User: Which surface of this GAF domain-containing protein from Myxococcales does my 68-residue minibinder cover?
Target: MPVDPAPTPEDPAPAETHVAEQRQPPTGRGPRRGRAYTPWNPPLAGFGSDPIPLSPEAFAQVLPQLEATTDRDEVTTLLLDFLGAGFSRVILFVHSHNELRGLDARGQDLLVEAVRQVRIPSTGQSMFSAVLERGAPSFGPAQSTNTIDQAFSQALGGIKGNVLLLPITLGSKIPLLLWAHGTNHPVDPGSINELSAAVSTAILRIIAASRRQS
Starting binder: MPRHEFMFIRLVRANGELLSYAYYAEFDEDGRLLREGIARLTREEFERLIEAHERGEPIEALFERIVR

Predicted structure:
């Protein structure tokens, strides 16, 4: 509730002026000169519409699908696809060694290969460290009172409205954290808690099955 | 003995441009913030920093040379 935005220091760092001698003339002639990437696929058409409401019934319908999964990638894909229908941006992080590392994503302006290079400290003061310390999901306005959250928001072009933070707990550890943003619809807290528990249960089942194969 | 925190961010803009940023913060022994900032990095700068970070190397001095 206390919004403590740093007073905008506003100022634009002055655009760096020309470096006189480093004339790196643009040798590209036309707009066809490529960027550093080959052109990426346009955003998937399945994510081009407004986010749909994720009703408690929709949550309940995804739970049996999670129970039927046979490997971890299937669990995370199902989670990302489900939440990606209801949020315009979803990022899944792996949590280890006091750091969140991007693993996968769905939505606007998110290229998975770039997301895999995101690193966020899991300690300190941020929305990420707070939810990891709490150990339970949260869904609410993105009110940033610290600089990490402000930097993350600014890098994404601004974050308005509600943010979902969904930790996936396995025993005493939280190896996965999902961040999602960009829904215009309410999300039922009980459904979020059930989803989190179902994901944890599926991963534990898969781990146990893997160990039986020795 | 200042303590440092870093965050690495990469995004792709709608025009396909890959953007790379590093955020940093430096704190004193009492936990008070001394300075902080976010810097937009070239691809090479980002890759040098993140590779050093992934190896567990302290990156404060490398970051300082890159941003100034």
């Amino acid at each position: 509730m206390p919004v403590d935005p740093a007073p905008t220091p506003e100022d634009p760092a002055p655009a760096e002026t020309h470096v006189a001698e480093q004339r790196q003339p643009p040798t590209g002639r036309g707009p066809r000169r490529g960027r550093a990437y080959t052109p990426w696929n346009p955003p998937l058409a399945g994510f081009g519409s407004d986010p749909i409401p994720l009703s408690p019934e929709a949550f309940a319908q995804v739970l049996p699908q999670l129970e039927a999964t046979t490997d971890r990638d299937e669990v995370t894909t199902l989670l990302l696809d489900f939440l990606g229908a209801g949020f315009s941006r979803v990022i899944l992080f792996v949590h280890s060694h006091n750091e969140l590392r991007g693993l996968d994503a769905r939505g606007q302006d998110l290229l998975v290969e770039a997301v895999r290079q995101v690193r966020i400290p899991s300690t300190g003061q941020s929305m990420f460290s707070a939810v990891l310390e709490r150990g339970a999901p949260s869904f609410g306005p993105a009110q940033s009172t610290n600089t990490i959250d402000q930097a993350f928001s600014q890098a994404l072009g601004g974050i308005k409205g509600n943010v979902l933070l969904l930790p996936i707990t396995l025993g005493s550890k939280i190896p996965l954290l999902l961040w999602a943003h960009g829904t215009n619809h309410p999300v039922d807290p009980g459904s979020i808690n059930e989803l989190s528990a179902a994901v944890s249960t599926a991963i534990l089942r898969i781990i146990a099955a893997s160990r039986r194969q020795s | 003995m200042p303590r440092h925190e870093f965050m690495f961010i990469r995004l792709v803009r709608a025009n396909g441009e890959l953007l790379s940023y590093a955020y940093y913060a430096e704190f004193d022994e009492d936990g008070r913030l001394l300075r902080e900032g976010i810097a937009r990095l070239t691809r090479e700068e980002f890759e040098r920093l993140i590779e050093a970070h992934e190896r567990g190397e302290p990156i404060e001095a490398l970051f300082e040379r890159i941003v100034r």

Model: The binder's first strand pairs with a target strand at Arg119 and covers a hydrophobic patch that includes Ile120, Ile148, Ala151, Phe152 and Ala155. Its first helix meets a polar surface formed by target Glu99, Arg101, Gln117 and Arg119. All structures and effects on binding here are computed, not measured. Each design is compared with the template, the best binder so far.

User: What does Glu17→Trp do in the binder's second strand?

Model: It ranks worse. Neither side chain holds a steady target contact. The binder shifts and its Ile9 gains target Phe152, so the contacts leave the decline unexplained.

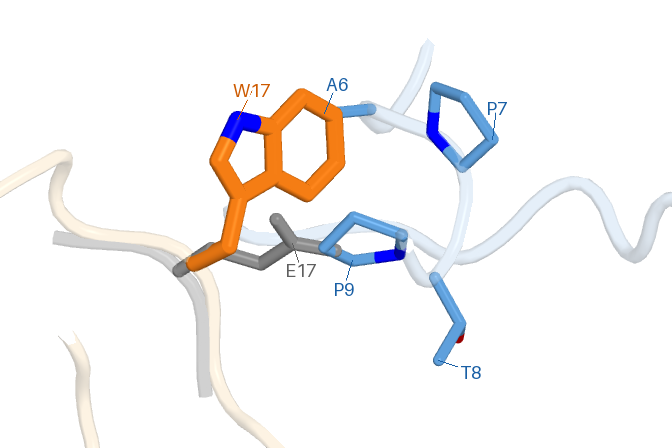
Glu17→Trp by target Ala6 through Pro9, with the old side chain gray, the new one orange and target residues blue. Each close-up shows one of several predicted models, with close polar atoms joined by dashes; only those that persist from model to model count as bonds in the text.

User: And Tyr23→Asp, on the same strand?

Model: That design ranks far lower. The tyrosine lies against target Thr147, Ile148 and Ala151, whereas the aspartate version cannot be placed reliably. A short, charged side chain is probably a poor cover for this largely nonpolar spot.

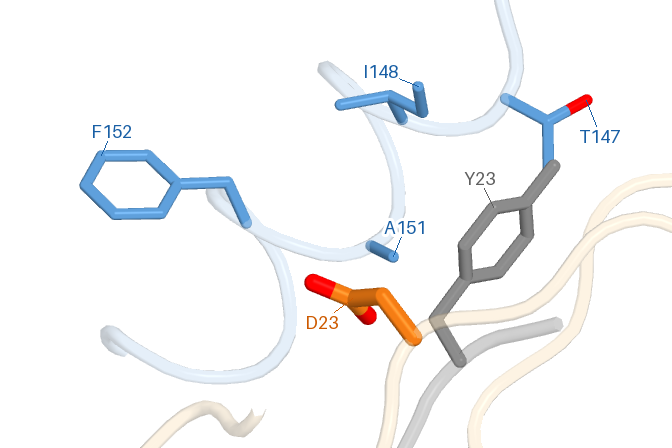
Tyr23→Asp overlaid on the template's pose, with target Thr147, Ile148, Ala151 and Phe152.

User: How about Glu54→Tyr in the first helix?

Model: It is far inferior by the score. Although close to the like charge of target Glu99, the glutamate forms salt bridges with Arg101 and Arg119. Tyrosine yields no trustworthy pose, suggesting that those attractions outweigh the repulsion.

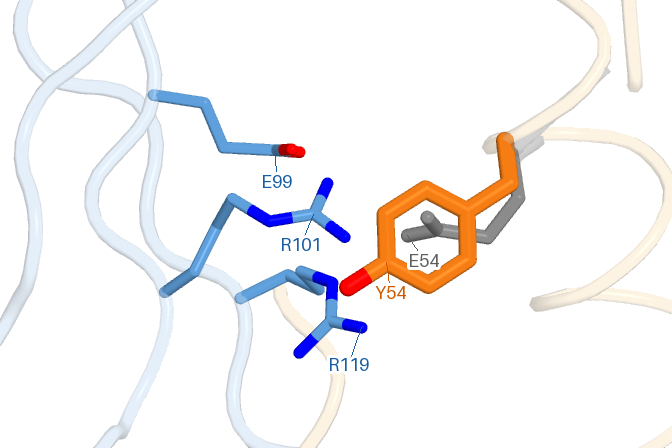
Glu54→Tyr overlaid on the template's pose, with target Glu99, Arg101 and Arg119.

User: What happens with Met7→Phe in the first strand?

Model: The design ranks far worse. Methionine nestles among target Ile120, Pro121, Ile148, Ala151 and Phe152, and with phenylalanine the binder's placement becomes uncertain. A rigid ring may not fit where a flexible chain does.

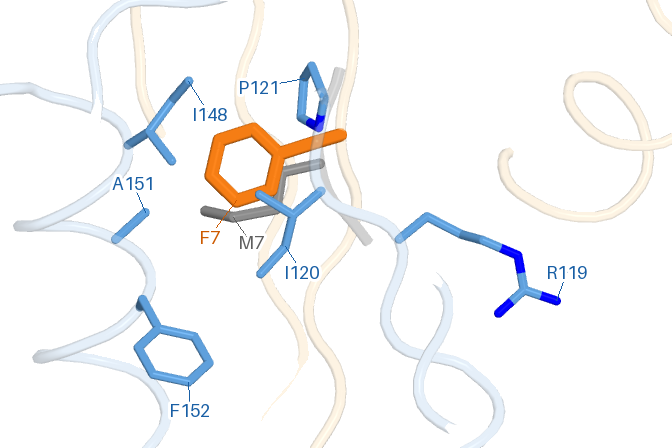
Met7→Phe amid target Ile120, Pro121, Ile148, Ala151 and Phe152.

User: And Phe46→Gln in the first helix?

Model: This one ranks lower. The ring rests against target Gln117, while the glutamine version has no dependable pose. Even a polar neighbour offers carbon surface, which a broad ring plausibly covers better.

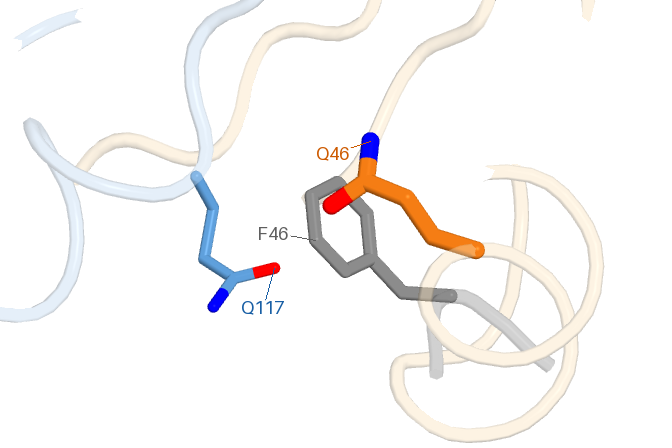
Phe46→Gln beside target Gln117.

User: What of Leu18→Tyr in the second strand?

Model: It ranks about the same, so the starting binder remains the template. Leucine only grazes target Ala114, and tyrosine reaches target Pro5. In the shifted pose, binder Glu5 gains a hydrogen bond to target Thr123, but binder Met7 and Tyr23 lose target Phe152 and Ala151, respectively. The gains and losses may cancel.

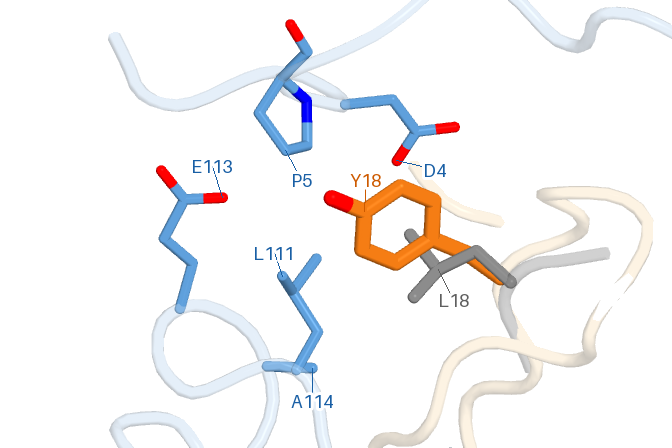
Leu18→Tyr with target Pro5, Leu111 and Ala114.

User: How does Ile38→Leu fare in the third strand?

Model: It ranks far better and becomes the template. Isoleucine merely brushes target Ala151. In a shifted pose, leucine sits against Ala151 and Gln154, and its backbone forms hydrogen bonds with Gly34 and Arg35 in a target loop. Binder Ile9 also gains target Phe152. Moving the side chain's branch away from the backbone may let the strand settle closer.

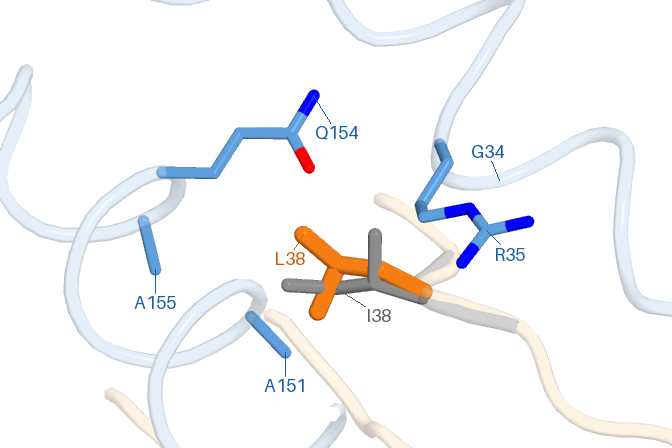
Ile38→Leu with target Gly34, Arg35, Ala151 and Gln154.

User: What about Val12→Leu in the first strand?

Model: Against the new template, it ranks worse. Both side chains touch target Leu111, but the pose moves and valine's backbone hydrogen bond to target Asp109 disappears. Valine's preference for strand geometry may help align that bond.

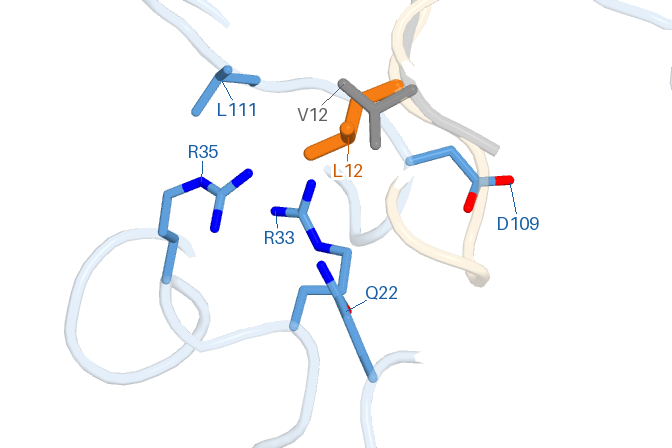
Val12→Leu near target Asp109 and Leu111.

User: And Leu41→Ile, in a binder loop?

Model: That ranks far lower. Neither residue keeps a lasting target contact, though the binder moves and its His53 stops packing against target Glu99. The effect may be indirect, and the contacts do not explain its size.

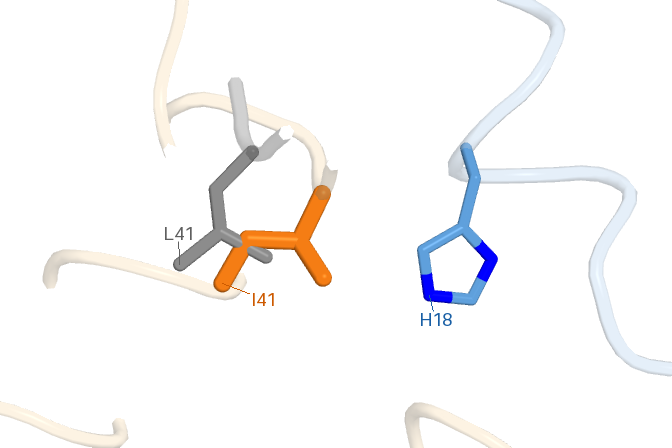
Leu41→Ile with target His18.

User: What comes of Phe8→Ala in the first strand?

Model: By the score, it is far inferior. The backbone hydrogen bond to target Arg119 survives, but the ring's packing against that arginine goes. The binder shifts, and although its Tyr21 gains target Gln154, its Met7, Val12 and Tyr23 lose links to target Phe152, Asp109 and Thr147, respectively. The ring seems to brace the wider interface.

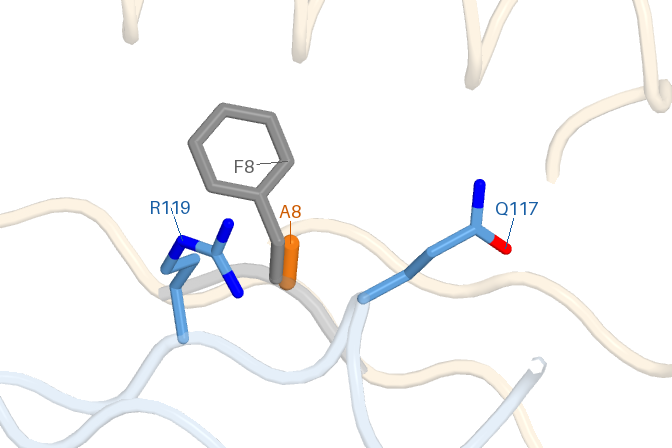
Phe8→Ala beside target Gln117 and Arg119.

User: And Arg35→Val in the binder's third strand?

Model: The rank is essentially unchanged, and the template keeps arginine. The pose shifts, but neither side chain engages the target consistently.

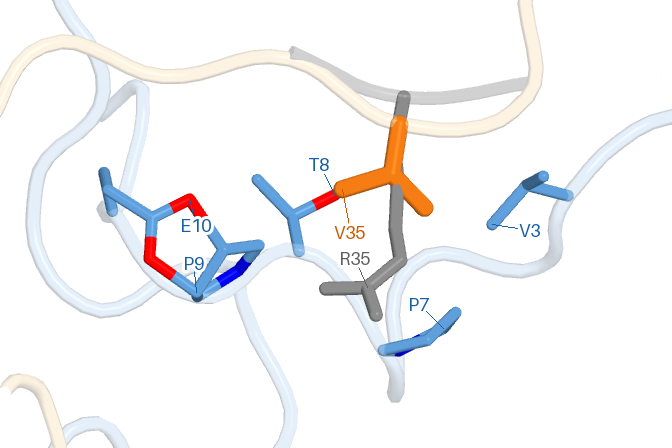
Binder Arg35→Val with target Val3 and Pro7 through Glu10.

User: What does Tyr21→Leu do in the second strand?

Model: It ranks higher and joins Leu38 in the template. Leucine keeps tyrosine's contact with target Ala155 and adds target Tyr37. As the pose adjusts, binder Leu38 and Arg40 form backbone hydrogen bonds with target Tyr37 and Arg35, respectively, and binder Val67 meets that same arginine. The smaller side chain may make room for the target loop to lie along the third strand.

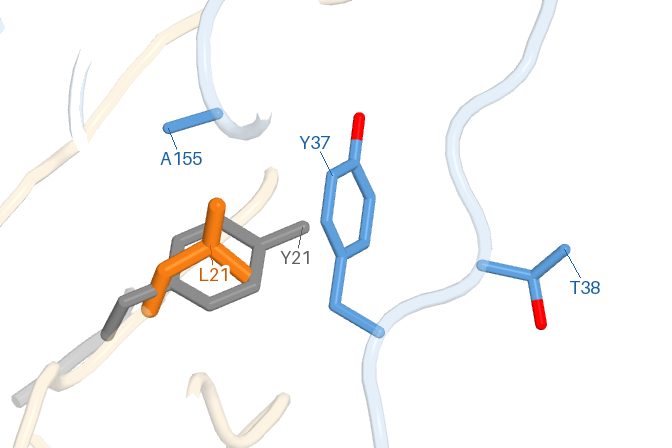
Tyr21→Leu with target Tyr37, Thr38 and Ala155.

User: How about Ile9→Val in the first strand?

Model: This design ranks far worse. Isoleucine touches target Phe152 and Ala155, while valine keeps Ala155 and trades Phe152 for Val118. The shifted binder also loses its Leu21 contact with target Tyr37, and hydrogen bonds from its Ala14 and Tyr23 to target Asp109 and Thr147. Isoleucine's extra carbon apparently helps seat the strand.

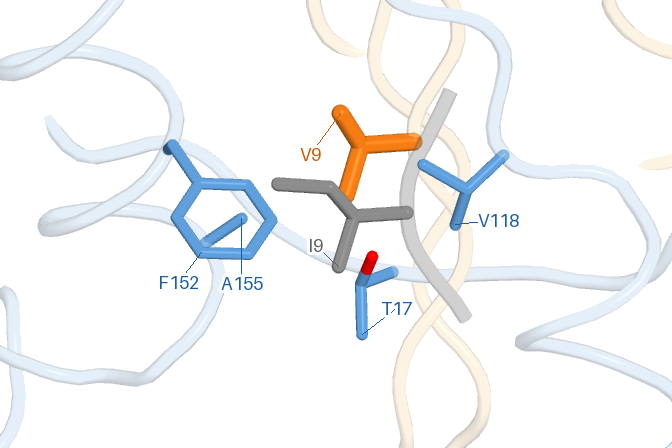
Ile9→Val among target Val118, Phe152 and Ala155.

User: And binder Arg35→Asn in the third strand?

Model: It ranks about level and is not carried forward. Arginine has no steady partner, and asparagine only skims target Thr27, Gly28 and Arg29. Together with the valine result, this suggests the position contributes little.

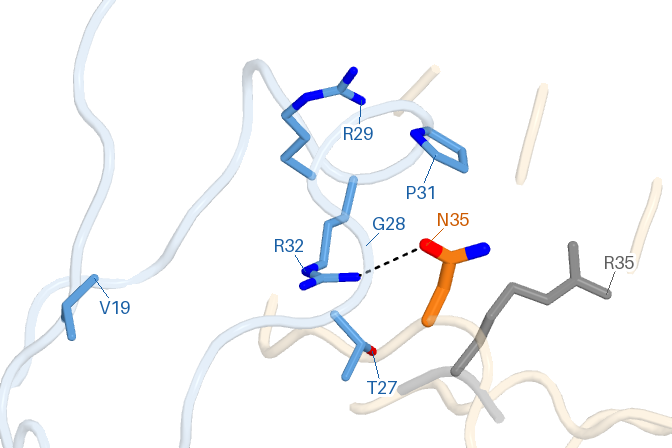
Binder Arg35→Asn near target Thr27, Gly28 and Arg29.

User: What happens with Leu38→Tyr, also in the third strand?

Model: The mutation ranks far lower. Leucine lies against target Tyr37, Gln154 and Ala155 and pairs with the Tyr37 backbone, whereas tyrosine touches only Ala151. In the shifted pose, binder Met7, Leu11 and Glu36 gain contacts, but binder Val12, Leu21 and Arg40 lose their links to target Asp109, Tyr37 and Arg35. Since isoleucine also trails leucine, the site probably selects for shape as well as size.

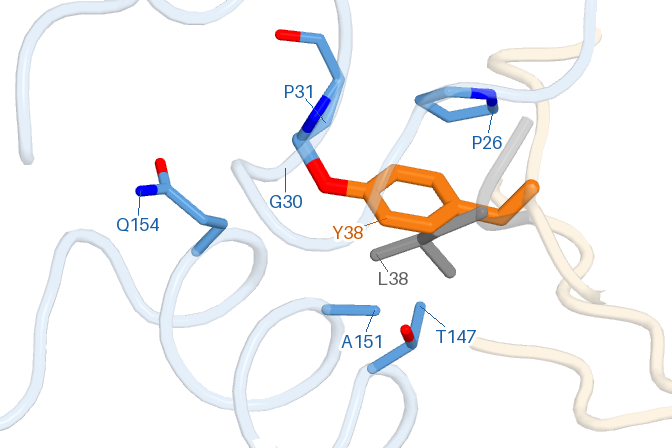
Leu38→Tyr with target Thr147, Ala151 and Gln154.

User: And Arg10→Glu in the first strand?

Model: It is far inferior by the score. Arginine stretches along target Ala114 and Gln117, but glutamate retains only Ala114. The binder moves, and while its Leu11 gains target Ala155, its Val12 and Ala14 lose their hydrogen bonds to target Asp109 and its Leu21 leaves target Tyr37. Shorter reach, reversed charge or both could be responsible.

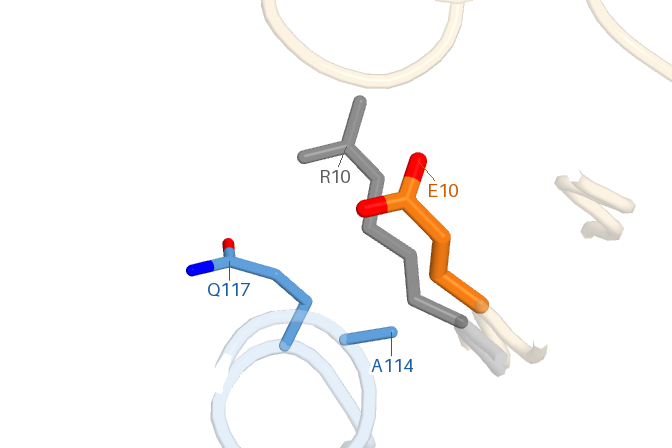
Arg10→Glu beside target Ala114 and Gln117.

User: Which design ranks best overall?

Model: The one combining Ile38→Leu and Tyr21→Leu. It ranks far better than the starting binder, and its interface is predicted with confidence.
Final binder: MPRHEFMFIRLVRANGELLSLAYYAEFDEDGRLLREGLARLTREEFERLIEAHERGEPIEALFERIVR

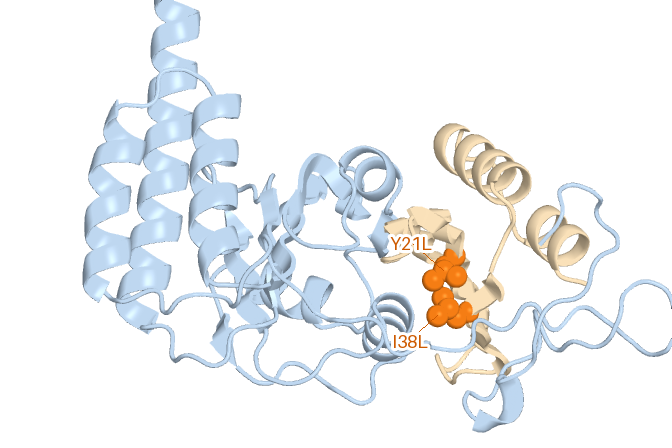
The whole final complex, with the target pale blue, the binder pale orange and binder Leu21 and Leu38 as orange spheres.

User: So what does this target want from a binder?

Model: The predictions favor a first strand whose backbone pairs with target Arg119 and Asp109. It carries flexible Met7 and branched Ile9 over the hydrophobic patch, aromatic Phe8 against target Arg119, long Arg10 along target Gln117 and compact Val12 by target Leu111. Binder Tyr23 and Phe46 add rings against target Ile148 and Gln117, and acidic binder Glu54 pairs with target Arg101 and Arg119. Leucines at binder positions 21 and 38 appear to suit the space between target Ala155 and the loop bearing Tyr37.

The predictions disfavor rings at binder positions 7, 17, 38 and 54, shorter side chains at 8 and 9, acids at 10 and 23, and glutamine at 46. Binder position 35 tolerates both replacements tried, but even conservative mutations at 12 and 41 rank lower, so exact shape seems to matter alongside chemical class.